# Single replacements in a minibinder against a thioredoxin family protein

Target, a thioredoxin family protein from Anaerolineae (possibly one domain of it): MDIKVLGDGCHGCLQLKLLVGQVLDELGLPTPVRRVSDRKEMDRYLLSEPPALVINGQLVVERRLPTKEELCRWMTDALSWERRAWTT

Starting minibinder, 74 residues: SEERLYRLMKKDIKYVMKLIKKAAKGKRVTKKEKRRLARARRRFRAAARSPRGREMYEEFMRLMRLLQALYNAN

Here is the predicted structure of the unmutated complex.
């Protein structure tokens, strides 16, 4: 599972990274969280407004902080997609 | 209201197909178009709790992967 936090390091971006880290710890996942501030790389995801979260190359949220419930669901979905890709 | 939700999701899929054609021609996606995609992403993620909603979500995600690939190839 690949996780990126998109933004310029503002307060919202730091809060998002911390929240994501907390949920990963609670789920026991050793996934590193990469911060992306390069505008060219951010444009790759068709981003409207930071802060944003990208999981396995797909933008899941922008402009707001997700809830822990949303993060758990999106991470679980991402792991499920990886398993389906291996079994087909 | 659930039928209205699925009708809006179908419109979102058609919109992504329009942007796929645009990206295939090497044209850029505008700021307004990115905002429209943001609304679509939010709707599909919220709808993915039902079997029908999840099927439409999987189609939307497949089209979004294609759009991103085409957009980034040019």
């Amino acid at each position: 599972m690949d996780i990126k936090v998109l933004g310029d390091g503002c307060h919202g971006c730091l809060q998002l990274k911390l929240l994501v880290g907390q949920v990963l710890d609670e789920l026991g996942l050793p996934t590193p969280v990469r911060r992306v501030s390069d505008r060219k790389e951010m444009d790759r995801y068709l981003l409207s407004e930071p802060p944003a979260l990208v999981i396995n190359g797909q933008l899941v949220v922008e402009r707001r902080l997700p809830t822990k419930e949303e993060l758990c669901r999106w991470m679980t979905d991402a792991l499920s997609w990886e398993r389906r890709a291996w079994t087909t | 209201s659930e039928e209205r939700l699925y009708r809006l999701m179908k419109k979102d899929i058609k919109y992504v197909m329009k942007l796929i054609k645009k990206a295939a021609k090497g044209k850029r996606v505008t700021k307004k178009e990115k905002r429209r995609l943001a609304r679509a992403r939010r709707r599909f993620r919220a709808a993915a709790r039902s079997p029908r909603g999840r099927e439409m979500y999987e189609e939307f995600m497949r089209l979004m992967r294609l759009l991103q690939a085409l957009y980034n190839a040019n």

The site on the target combined a helix and loop (Asp43 to Ser48), a largely strand-like segment (Gly57 to Glu62) and a helical face bearing Arg73, Trp74 and Asp77. The binder met it mainly through its second and third helices.

All structures and binding outcomes here were computed, not measured. Each candidate carried one binder replacement and was compared with the parent, the best design up to that point. Only improvements were carried forward.

## Met64Gln

Met64, in the binder's third helix, only grazed the target's Gln58. Glutamine here gave a poorer predicted binder. It formed a hydrogen bond to Gln58, so the contacts did not explain the decline.

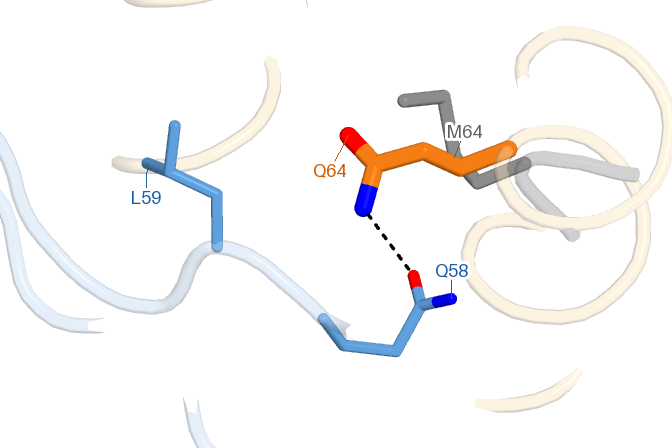
Met64Gln near target Gln58 and Leu59, with the old side chain in gray, the new one in orange and target residues in blue. Here and below, any dashes link polar atoms that lie close in one sampled model; the discussion ignores those that don't recur across predictions.

## Ala38Asn

Ala38, in the second helix, packed against the target's Glu62. The asparagine candidate was a far poorer predicted binder and could not be placed reliably on the target. There may have been too little room for the larger, polar side chain.

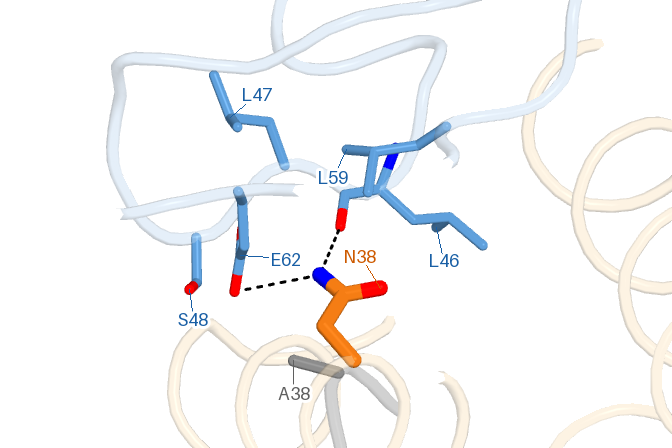
Ala38Asn with target Leu46, Leu59 and Glu62.

## Arg35Pro

Arg35, also in the second helix, brushed the target's Ser48. Proline made the design a much poorer predicted binder, with no dependable bound arrangement. Lacking a backbone amide hydrogen, it probably disrupted the helix.

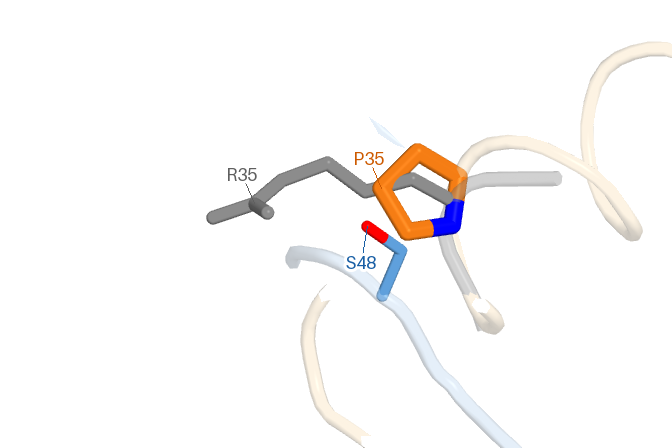
Arg35Pro beside target Ser48.

## Tyr71Trp

In the third helix, Tyr71 hydrogen-bonded to the target's Asp43 and packed against Asp43 and Leu46. A poorer predicted binder resulted from tryptophan, and its placement was uncertain. The larger ring, without a hydroxyl, may have been unable to combine both roles.

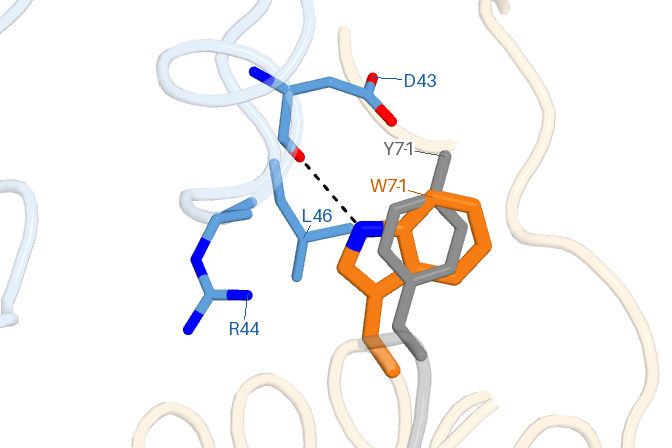
Tyr71Trp with target Asp43, Arg44 and Leu46.

## Arg49Lys

Arg49, in a binder loop, lay near the like-charged Arg73 of the target. The lysine candidate was neither a better nor a poorer predicted binder. Lys49 made no persistent target contact, suggesting that this position contributed little.

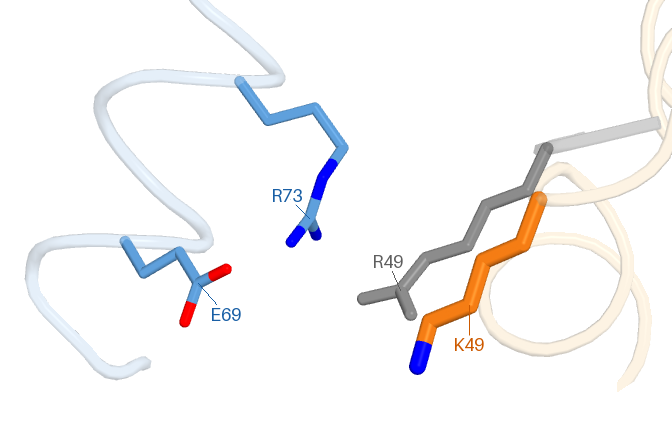
Arg49Lys near target Glu69 and Arg73.

## Arg41Ile

From the second helix, Arg41 formed a salt bridge with the target's Glu62, hydrogen-bonded to the Tyr45 backbone and packed on Leu59. With isoleucine, the design was a far poorer predicted binder. No trustworthy complex emerged, probably because a short hydrocarbon could supply neither the charge nor the hydrogen bond.

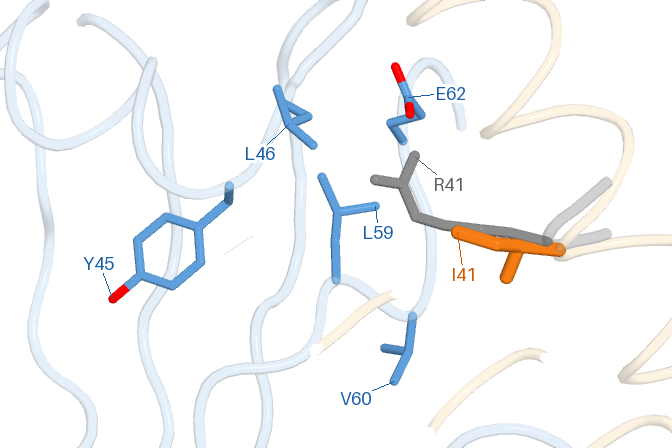
Arg41Ile, laid onto the parent's pose, with target Tyr45, Leu59 and Glu62.

## Gln68Asp

Gln68, in the third helix, hydrogen-bonded to the backbone of the target's Gly57. Aspartate produced a much poorer predicted binder with no well-defined position on the target. Its shorter reach or its negative charge could have been responsible.

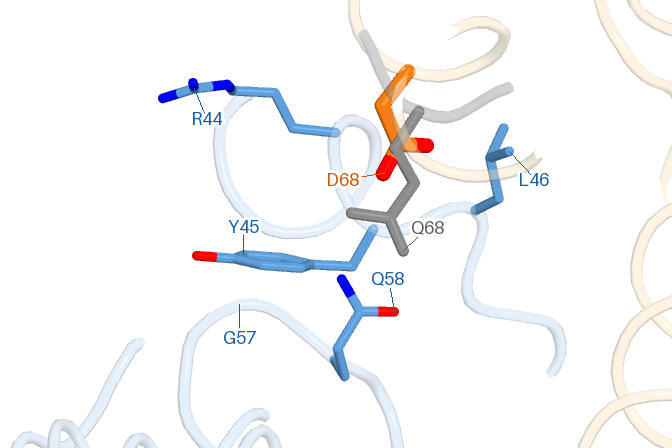
Gln68Asp with target Tyr45, Gly57 and Gln58.

## Gln68Glu

Glutamate was next substituted for the same Gly57-bonded glutamine. This candidate was also a far poorer predicted binder, again without a reliable placement. Because length was preserved, chemistry was the likelier cause: a carboxylate cannot donate a hydrogen bond to a backbone carbonyl and is costly to bury.

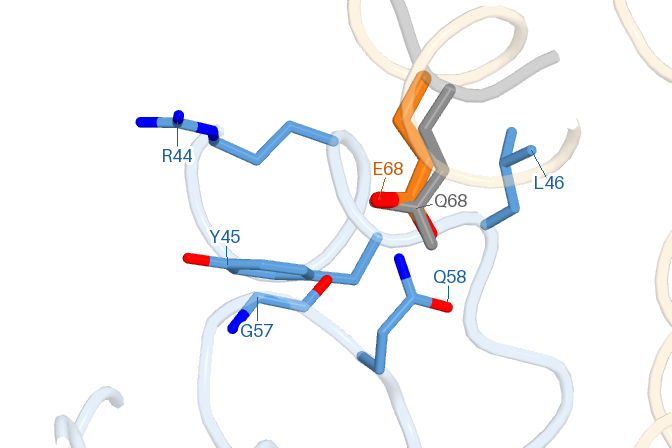
Gln68Glu with target Tyr45, Gly57 and Gln58.

## Met64Leu

The binder's Met64, in marginal contact with target Gln58, was changed to leucine. The result was about as good a predicted binder as the parent. Leucine touched Gln58 just as lightly, consistent with a neutral exchange of hydrophobic residues.

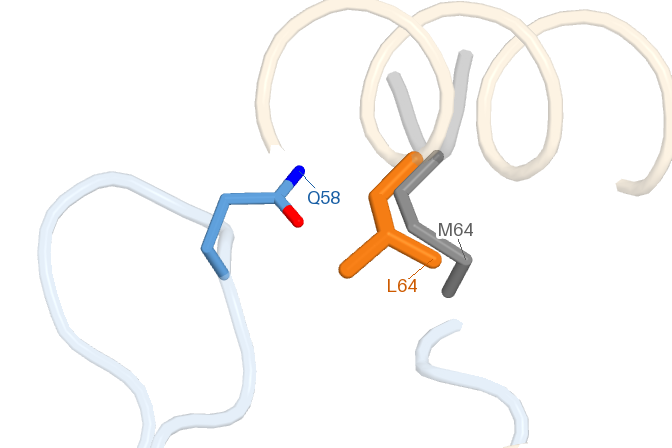
Met64Leu beside target Gln58.

## Leu67Trp

Leu67, in the third helix, packed against the target's Leu46. Tryptophan left the design a far poorer predicted binder, and its docking was unresolved. The indole ring was probably too bulky for this leucine-to-leucine contact.

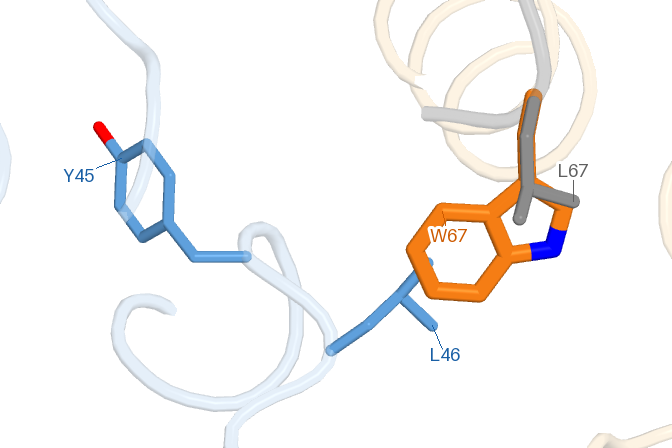
Leu67Trp, laid onto the parent's pose, with target Tyr45 and Leu46.

## Leu67Phe

Phenylalanine, a smaller aromatic residue, then replaced the leucine facing target Leu46. Again a much poorer predicted binder resulted, with no convincing bound arrangement. The two results suggested that hydrophobicity was not enough and that size and shape mattered.

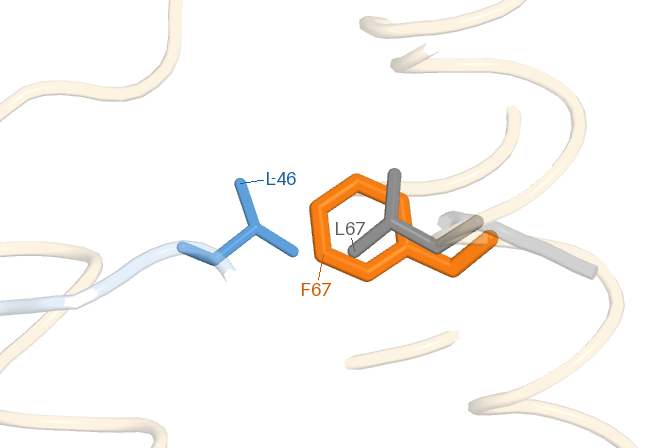
Leu67Phe beside target Leu46.

## Lys34Ala

Lys34, in the second helix, formed a salt bridge with the target's Asp43 and lay along Leu46, Leu47 and Ser48. Truncation to alanine yielded a far poorer predicted binder that could not be positioned with confidence. Loss of both the charge and the long packing surface was the likely reason.

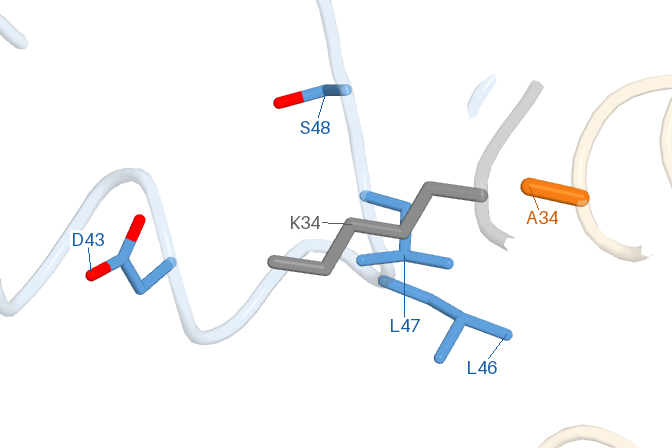
Lys34Ala with target Asp43, Leu46, Leu47 and Ser48.

## Lys34Met

The same lysine, paired with target Asp43, was replaced by the long but uncharged methionine. This was a poorer predicted binder, though the decline was smaller than with alanine. Its placement was also uncertain. Methionine may have preserved some packing, but it could not provide the salt bridge.

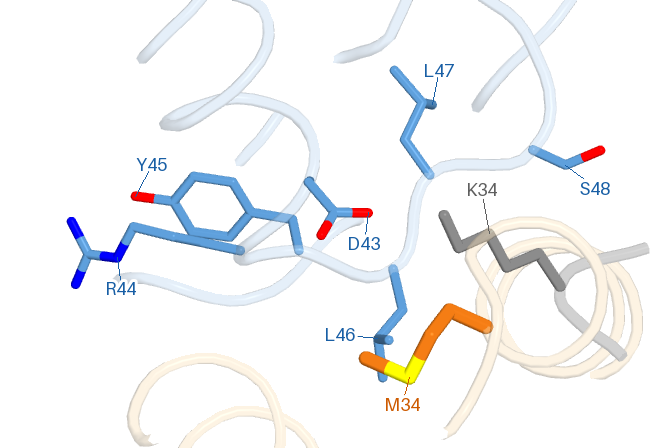
Lys34Met, laid onto the parent's pose, with target Asp43 and Leu46 to Ser48.

## Arg35Lys

Lysine replaced the binder's Arg35, which skimmed target Ser48. The candidate was a comparable predicted binder to the parent and kept the same faint contact. This supported the inference that proline had harmed the helix, since arginine itself appeared dispensable.

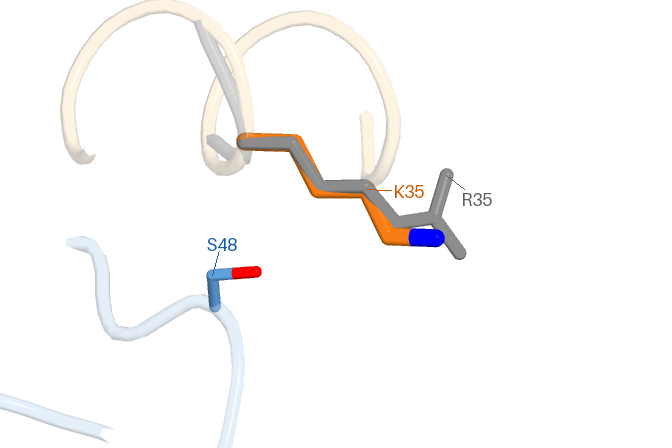
Arg35Lys beside target Ser48.

## Leu37His

Leu37, in the second helix, rested against the target's Leu46. With histidine came a much poorer predicted binder and no credible model of the complex. A polar ring probably suited neither this hydrophobic patch nor the binder's own packing.

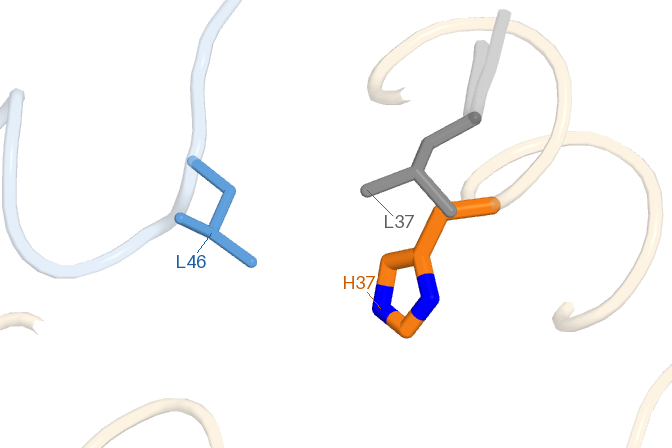
Leu37His beside target Leu46.

## Arg45Asn

The binder's Arg45, in the second helix, packed against the target's Val60 and Trp74. The asparagine candidate was a far better predicted binder and became the parent.

Asn45 hydrogen-bonded to the Val60 backbone. The binder's Arg41 moved its backbone hydrogen bond from target Tyr45 to Leu59 and gained packing on Val60. Meanwhile, binder Leu37 lost contact with target Leu46, and binder Arg54 came near the like-charged target Arg73. A short amide is well suited to an exposed strand backbone, and it may have let the helix settle more favorably there.

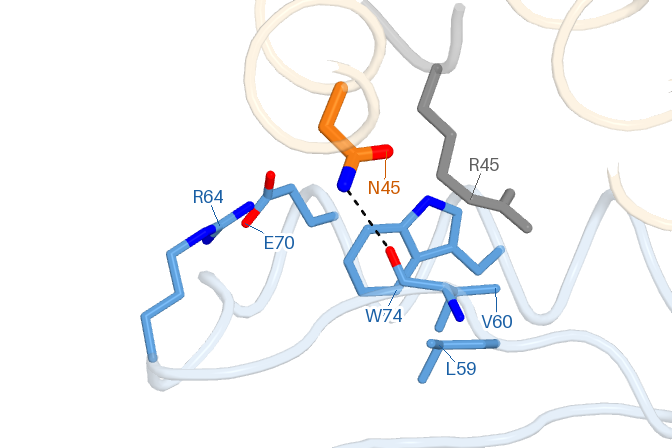
Arg45Asn with target Leu59, Val60 and Trp74.

## Gln68Met

In the new parent, Gln68 still bonded to the target's Gly57 backbone and also packed on its Tyr45. Methionine made this design a poorer predicted binder. It packed against target Tyr45 and Leu46 but lost the hydrogen bond. Like the acidic replacements, it pointed to a need for glutamine's hydrogen-bond donor.

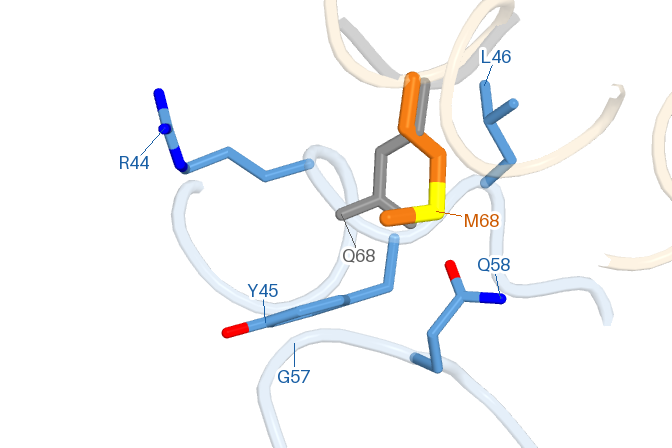
Gln68Met with target Tyr45, Leu46 and Gly57.

## Arg42Glu

Arg42, in the binder's second helix, sat close to another positive charge, the target's Arg63. Reversing the charge gave a better predicted binder, which became the parent. Glu42 packed against the target's Arg64 and formed a salt bridge with it. The gain probably came from exchanging repulsion for attraction at this basic loop.

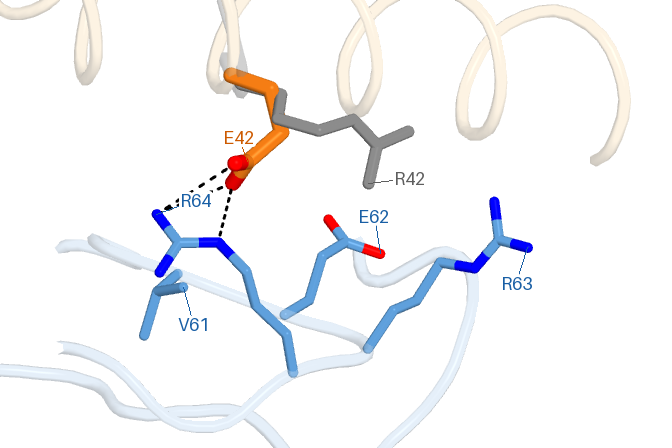
Arg42Glu with target Glu62, Arg63 and Arg64.

## Met64Gln on the updated parent

The binder's Met64 now lightly touched target Leu46 and Gln58. This time the glutamine candidate was an essentially equivalent predicted binder, and it was not retained.

Gln64 hydrogen-bonded to target Gln58 and the Leu59 backbone. Elsewhere in the binder, Leu37 regained contact with target Leu46, the Arg65 backbone bonded to target Gln58, and Tyr71 stopped packing on target Asp43. The new hydrogen bonds may only have repaid the cost of taking polar groups out of water. The contrast with the earlier Met64Gln candidate suggested that a replacement's effect depended on its parent.

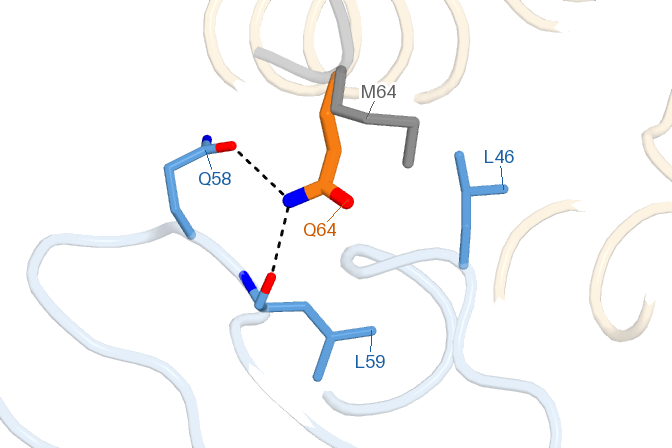
Met64Gln with target Leu46, Gln58 and Leu59.

## The resulting design

The best design carried Arg45Asn and Arg42Glu. It was a far better predicted binder than the starting design, and its interface was modelled with confidence.

Final sequence: SEERLYRLMKKDIKYVMKLIKKAAKGKRVTKKEKRRLARARERFNAAARSPRGREMYEEFMRLMRLLQALYNAN

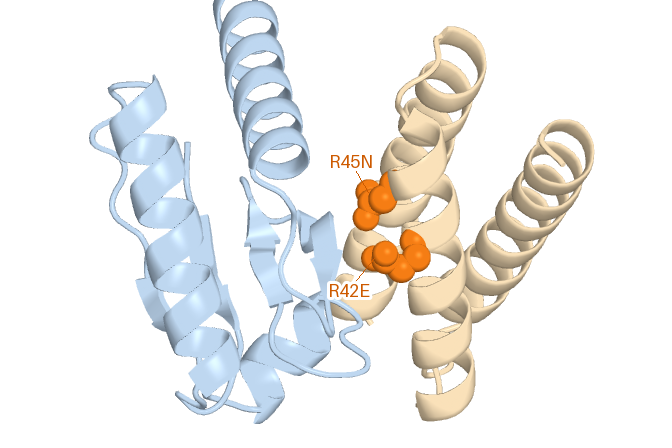
The whole final complex, with the target in pale blue, the binder in pale orange and the side chains from Arg42Glu and Arg45Asn as orange spheres.

## What the predictions favor for this target

Around the target's Asp43 and Leu46, the predictions favored a long cation at binder position 34, tyrosine at 71 and leucines at 37 and 67. Removing the charge at 34, enlarging the ring at 71 or introducing rings at the leucine positions was disfavored.

Along the target's Gly57 to Glu62, they favored side chains that bond to backbone: glutamine at binder position 68, a short asparagine at 45, and arginine at 41, which also paired with Glu62. Position 38 appeared to need a small residue. Opposite the target's Arg63 and Arg64, glutamate at binder position 42 was preferred to arginine.

Binder positions 35, 49 and 64 tolerated conservative replacements without predicted benefit. The predictions argued against proline within the second helix, acidic or purely hydrophobic residues at 68, and assuming that an added hydrogen bond would by itself improve a design.